The target was a TIGR02646 family protein from Bacteroidota.

Target sequence: MRKIDKSTILSKAYKTWEEALENNHQKHPKYNSSAFEFYKDIVMNLYHCQNGLCAYTEKAILLNGFEQDKWSEDGRYVNSIPFHFGELEHFDESLKDNKAWLWDNLLMVESKINRKKSTKASDNILKPDSSNYNPFELLAYNHEEHIFYPNPILDENLIKRIEEMIDILGLNYVKDWRKKYISERIKAIEFGLEPEPAKEYVTAYEMTLRNLNLQ

Starting minibinder sequence: SLAIKVVKYLAYRLAKSDDEEDKKILISLIDAITDPGLDISDDEAIKIIKEKLKDTDYEHRFPIIYYQIKNQ

All structures and outcomes described here were predicted by computation, and none was measured in an experiment.

## Round 1: K5P/K8E/R13Y

With K5P/K8E/R13Y in binder helix 1, the modelled interface deteriorated sharply relative to the starting design, which remained the reference. Binder K5 had packed against target G192 and L193, K8 against target F191, and R13 had formed a salt bridge with target E184. The variant had no reliable placement on the target. Proline can disrupt a helix, but its effect could not be separated from those of the other substitutions.

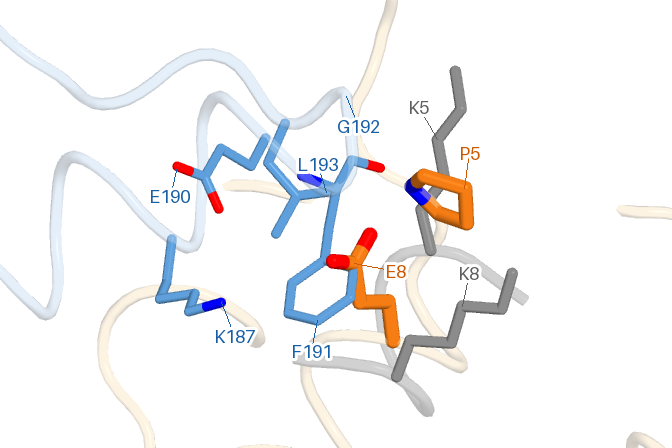
K8E and K5P overlaid on the reference pose near target K187 and E190 to L193, with old side chains gray, new ones orange and target residues blue. Dashes in these pictures mark polar contacts in a single prediction; the text goes by what most predictions agree on, which may be fewer bonds.

## Round 2: L2F/Y12S/I64N

L2F/Y12S/I64N caused a large deterioration, and the binder's position became uncertain. Binder L2 had only grazed target L193, but Y12 had lain against target E184, K187 and F191, and I64, in helix 4, against target R185, A188 and P195. Replacing an aromatic ring and a hydrophobic side chain with small polar groups probably cost both helices their packing.

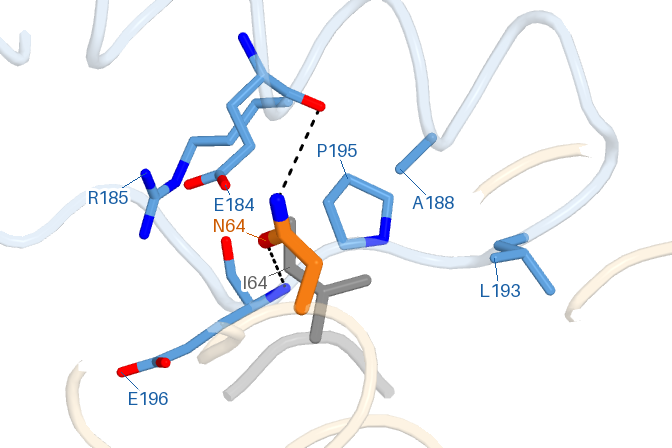
I64N with target E184, R185, A188, L193, P195 and E196.

## Round 3: K8Q/P63A/Q68Y

After K8Q/P63A/Q68Y, the modelled interface deteriorated severely. Binder K8 had met target F191, and P63 had brushed target E196. Binder Q68 had packed against target L193 and E194 and hydrogen-bonded to the E194 backbone. A bulky tyrosine may have been unable to reproduce that bond, although no dependable pose emerged to show this.

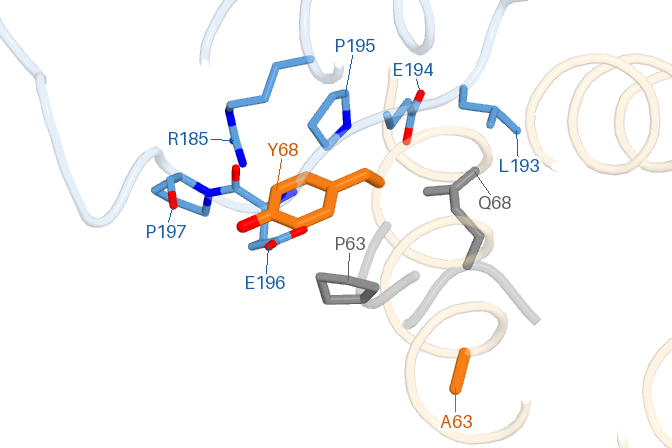
Q68Y and P63A on the reference pose, with target R185 and L193 to P197.

## Round 4: Y9A/Y12Q/R13S

The substitutions Y9A/Y12Q/R13S brought a steep deterioration. Binder Y9 had rested among target K187, A188, F191 and L193 and hydrogen-bonded to the backbone of target E184. Its ring was removed together with the Y12 ring and the R13 charge. Helix 1 probably had too little contact surface left, consistent with the lack of a clear docking position.

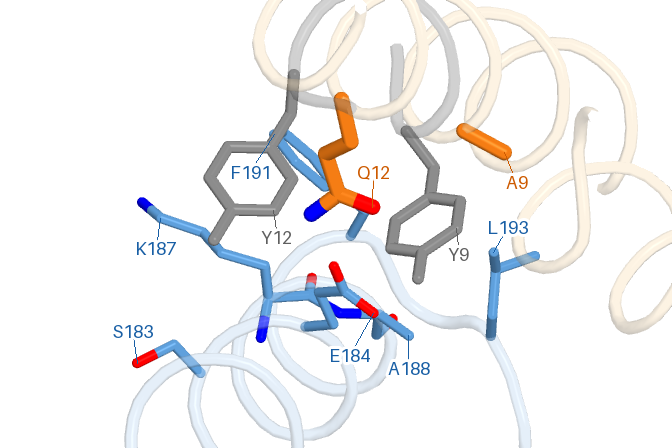
Y9A and Y12Q on the reference pose, near target E184, K187, A188, F191 and L193.

## Round 5: K5E/Y9F/Q68Y

When K5E/Y9F/Q68Y was tried, the modelled interface deteriorated greatly, leaving no trustworthy pose. Binder position 9 kept its ring and lost only the hydroxyl. The other substitutions were more drastic, reversing a charge beside target G192 and L193 and replacing the amide that had bonded to target E194. A conservative substitution could not be judged in such company.

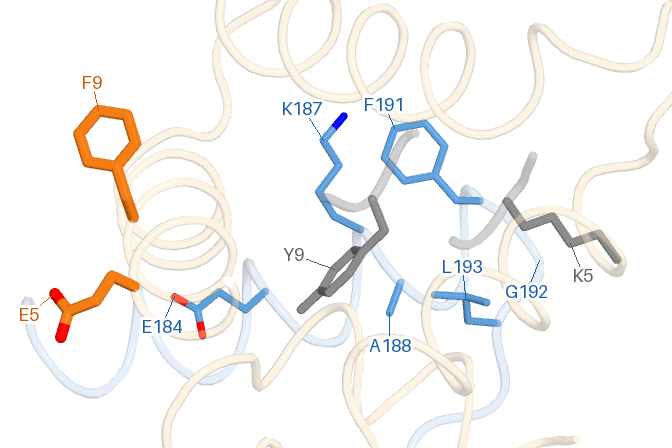
Y9F and K5E on the reference pose, near target E184, A188 and F191 to L193.

## Round 6: K5Y/P63N/Q68R

A large deterioration followed K5Y/P63N/Q68R, and the complex was poorly defined. All three binder positions had faced the target loop running from G192 to E196. That loop may have been unable to accommodate a ring at position 5 or a longer, charged side chain at position 68.

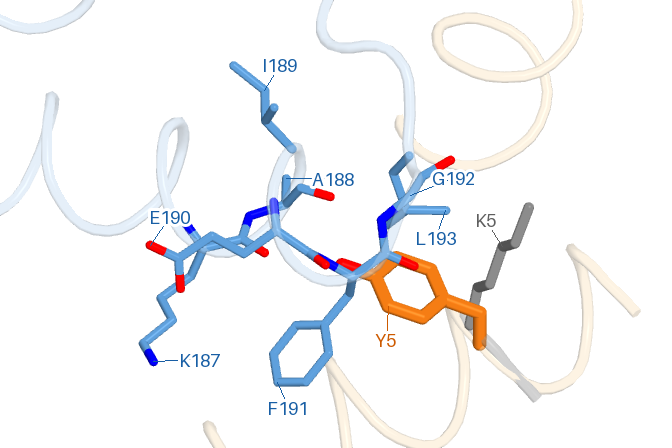
K5Y on the reference pose, with target K187 to L193.

## Round 7: Y9R/K52R/I64F

Y9R/K52R/I64F made the modelled interface deteriorate drastically. Binder K52, in helix 3, had no persistent target contact, whereas Y9 and I64 had both touched target A188 and neighboring nonpolar residues. Introducing a charge and a larger ring into this patch plausibly explained why the variant found no convincing position.

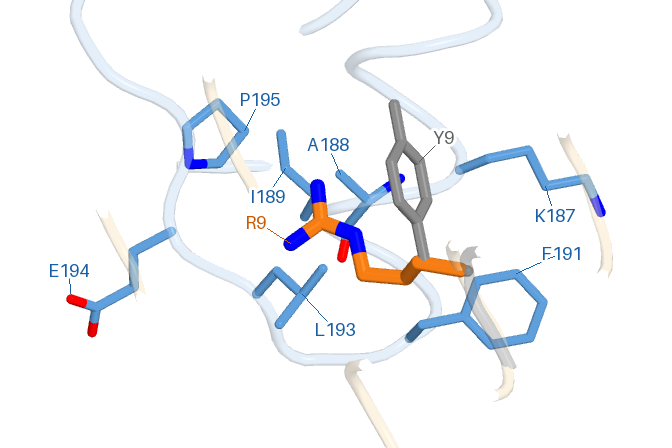
Y9R on the reference pose, near target K187, A188, F191, L193 and P195.

## Round 8: K8Q/Y9I/Q68R

With K8Q/Y9I/Q68R, the deterioration was again severe, and the starting design stayed the reference. Binder K8 and Y9 had shared target F191, while Y9 and Q68 had shared target L193. Isoleucine kept position 9 hydrophobic but lacked the reach and flat face of a ring. That may have contributed, although the new contacts could not be established.

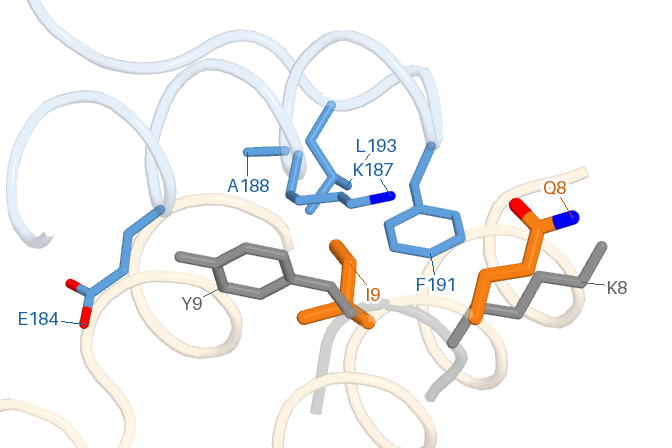
Y9I and K8Q on the reference pose, with target E184, K187, A188, F191 and L193.

## Round 9: Y9F/A15K/I65L

With Y9F/A15K/I65L, the modelled interface improved, and this variant became the reference. Binder F9 packed against target E184, A188, F191 and L193, giving up tyrosine's backbone hydrogen bond and its contact with target K187. Binder positions 15 and 65 had no lasting target contact before or after.

The largely nonpolar patch may have suited a plain ring, since a partly buried hydroxyl must repay the cost of leaving water. However, A15K and I65L could have contributed through the binder's own structure. The result also suggested that K5E or Q68Y, more than Y9F, lay behind the outcome of round 5.

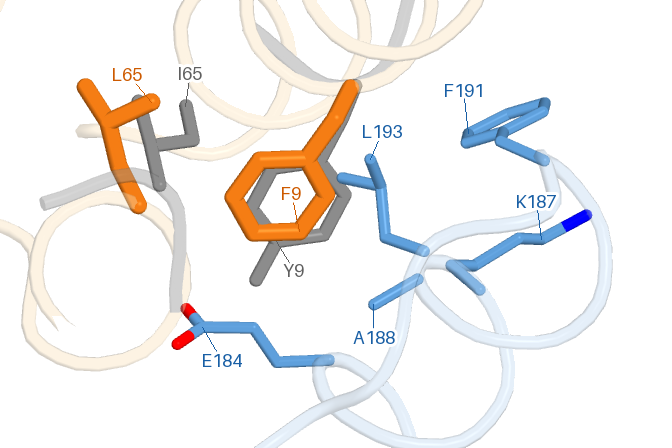
Y9F and I65L with target E184, K187, A188, F191 and L193.

## Round 10: L2F/K8I/P63G

Adding L2F/K8I/P63G to the new reference led to a sharp deterioration and an unresolved pose. Binder L2 and P63 had made only glancing contacts, while K8 had leaned on target F191. Branched isoleucine may have fitted that ring less well than flexible lysine, and glycine may have loosened helix 4.

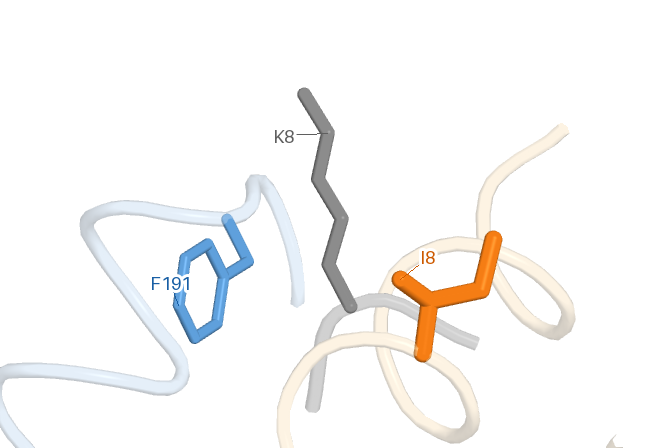
K8I on the reference pose, beside target F191.

## Round 11: V6F/K8A/F9Y

Under V6F/K8A/F9Y, the modelled interface deteriorated, though less than in the preceding round. Binder F6 packed against target L193, which valine had hardly reached, and A8 still met target F191. The restored Y9 kept the packing partners of F9 and added a hydrogen bond to target E184.

Added contacts thus did not guarantee a better design, and they did not explain this outcome. It agreed with a preference for phenylalanine at position 9 without isolating one, and the substitutions were discarded.

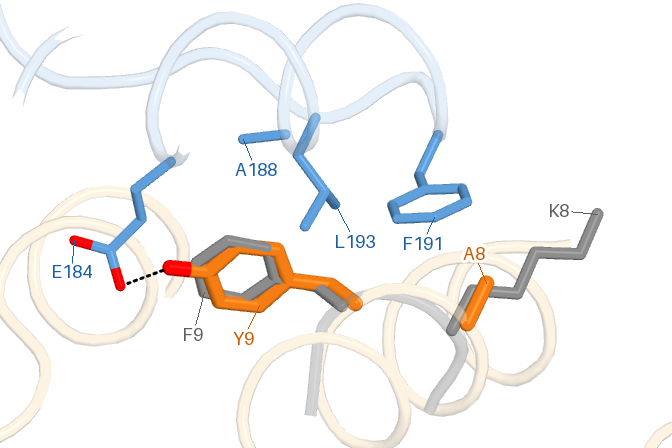
F9Y and K8A with target E184, A188, F191 and L193.

## Round 12: Y12E/P63H/Q68I

Y12E/P63H/Q68I produced a large deterioration, with no credible placement. Glutamate at binder position 12 put a negative charge where a ring had lain against target E184, possibly causing repulsion. Isoleucine at position 68 could not make a side-chain hydrogen bond to target E194, and histidine replaced a proline that had only skimmed target E196.

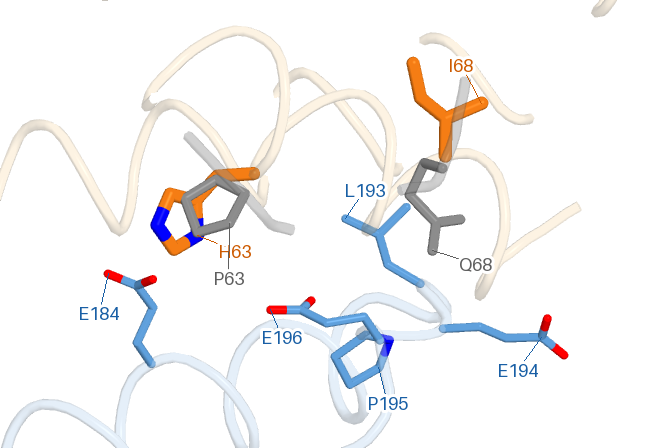
Q68I and P63H on the reference pose, with target E184 and L193 to E196.

## Round 13: L2I/K5Q/P63I

After L2I/K5Q/P63I, the modelled interface deteriorated steeply, and docking became uncertain. In the reference, binder K5 lay along target F191, G192 and L193, while L2 and P63 were peripheral. Shorter glutamine may have covered that surface poorly, or proline may have mattered for the shape of helix 4. The contacts alone did not account for so large an effect.

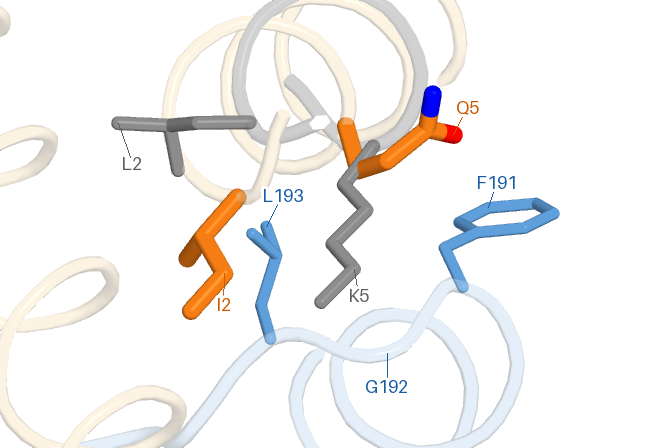
K5Q and L2I on the reference pose, with target F191, G192 and L193.

## Round 14: K5V/Y12E/R13K

The combination K5V/Y12E/R13K gave a severe deterioration and no well-defined complex. Lysine preserved the positive charge with which binder R13 had paired with target E184. The likelier causes were therefore valine's short reach toward target F191 to L193 and the exchange of the binder's Y12 ring for an acid.

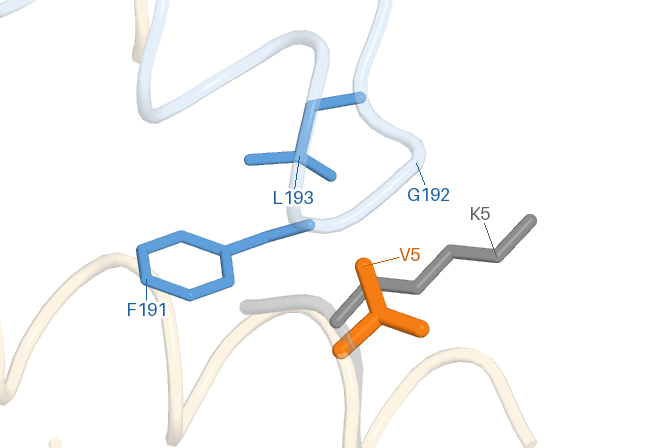
K5V on the reference pose, with target F191, G192 and L193.

## Round 15: R13L/P63K/I64Y

On introducing R13L/P63K/I64Y, the modelled interface deteriorated greatly, and the binder could not be reliably positioned. Binder I64 had fitted against target E184, R185, A188 and P195, where tyrosine may have been too large, as phenylalanine may have been in round 7. The variant also lost P63 and the salt bridge to target E184, so the cause remained ambiguous.

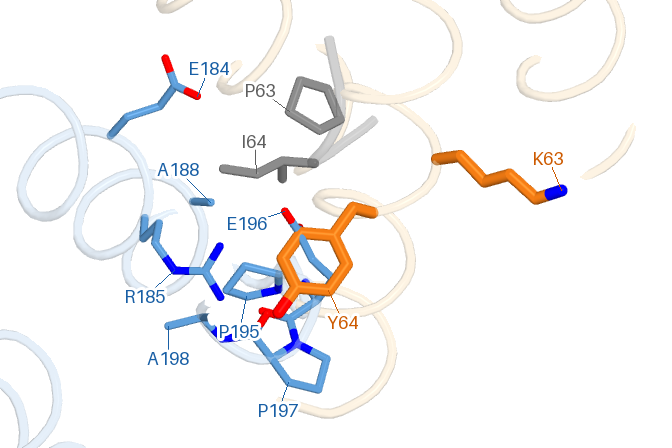
I64Y and P63K on the reference pose, with target E184, R185, A188 and P195 to A198.

## Round 16: R13L/K16Q/Y66W

R13L/K16Q/Y66W improved the modelled interface and was carried forward as the reference. Binder L13 still packed against target E184, although the salt bridge was gone. Binder positions 16 and 66 made no consistent target contact in either form. Elsewhere, binder Q68 stopped packing against target E194 but kept its hydrogen bond to that backbone.

The salt bridge was evidently dispensable here, which pointed toward P63K or I64Y in round 15. Leucine favors helices and can lie against the nonpolar stem of a glutamate, but indirect effects of K16Q or Y66W could equally have produced the gain.

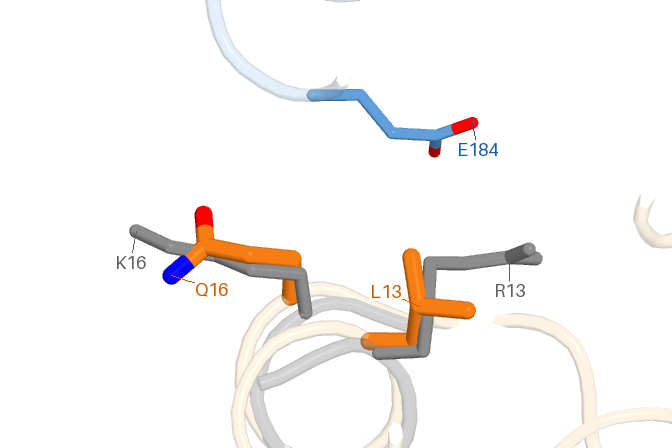
R13L and K16Q with target E184.

## Round 17: Y12E/P63Y/Q68N

With Y12E/P63Y/Q68N, the modelled interface deteriorated sharply, and the reference was retained. Binder Y12 had packed against target E184 and K187, and P63 had lightly touched target E196. Besides losing these residues, the variant carried a shorter amide at position 68 that may not have reached the backbone of target E194. Its pose was too uncertain to confirm this.

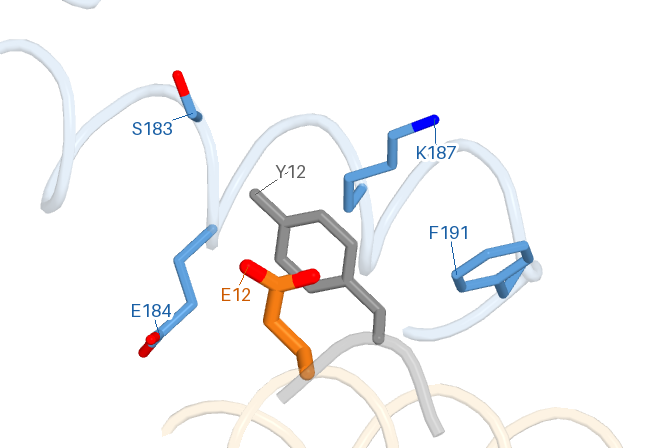
Y12E on the reference pose, with target S183, E184, K187 and F191.

## The resulting design

The best design came from round 16. It carried Y9F/R13L/A15K/K16Q/I65L/Y66W, and its modelled interface was confidently predicted and greatly improved over the start.

Final sequence: SLAIKVVKFLAYLLKQSDDEEDKKILISLIDAITDPGLDISDDEAIKIIKEKLKDTDYEHRFPILWYQIKNQ

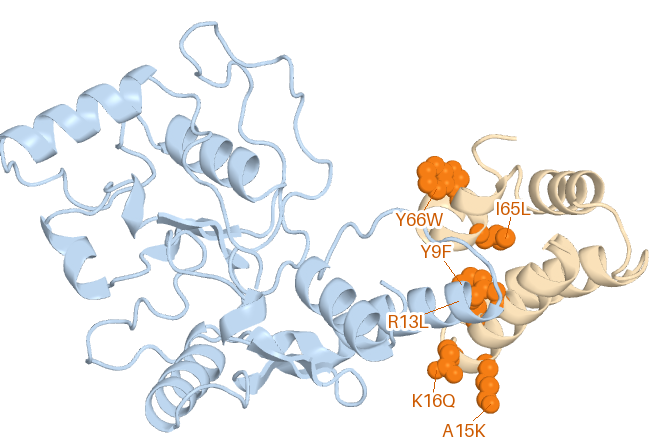
The whole final complex, with the target pale blue, the binder pale orange and side chains that differ from the start as orange spheres.

## What the target wants from a binder

The predictions favored a binder that covered the target's helical residues E184 to F191 and the following loop through P197. On binder helix 1, they favored phenylalanine at position 9 against target A188, F191 and L193, and tyrosine at 12 against target E184 and K187. Long lysines at 5 and 8 covered target F191 to L193, and leucine sufficed at 13 beside target E184.

On binder helix 4, the favored design kept isoleucine at 64 against target E184, R185, A188 and P195, and glutamine at 68 bonded to the target's E194 backbone. Binder Y67, which was never varied, lay along target E194 to P197.

The predictions disfavored variants with a nonaromatic residue at binder position 9, a smaller polar or acidic residue at 12, an aromatic or polar residue at 64, or any replacement tried for L2, K5, K8, P63 or Q68. Because substitutions always came in groups, these preferences remained inferences. Both improvements preserved the main packing and exchanged a polar group at the interface for a nonpolar one, alongside substitutions outside the contact surface.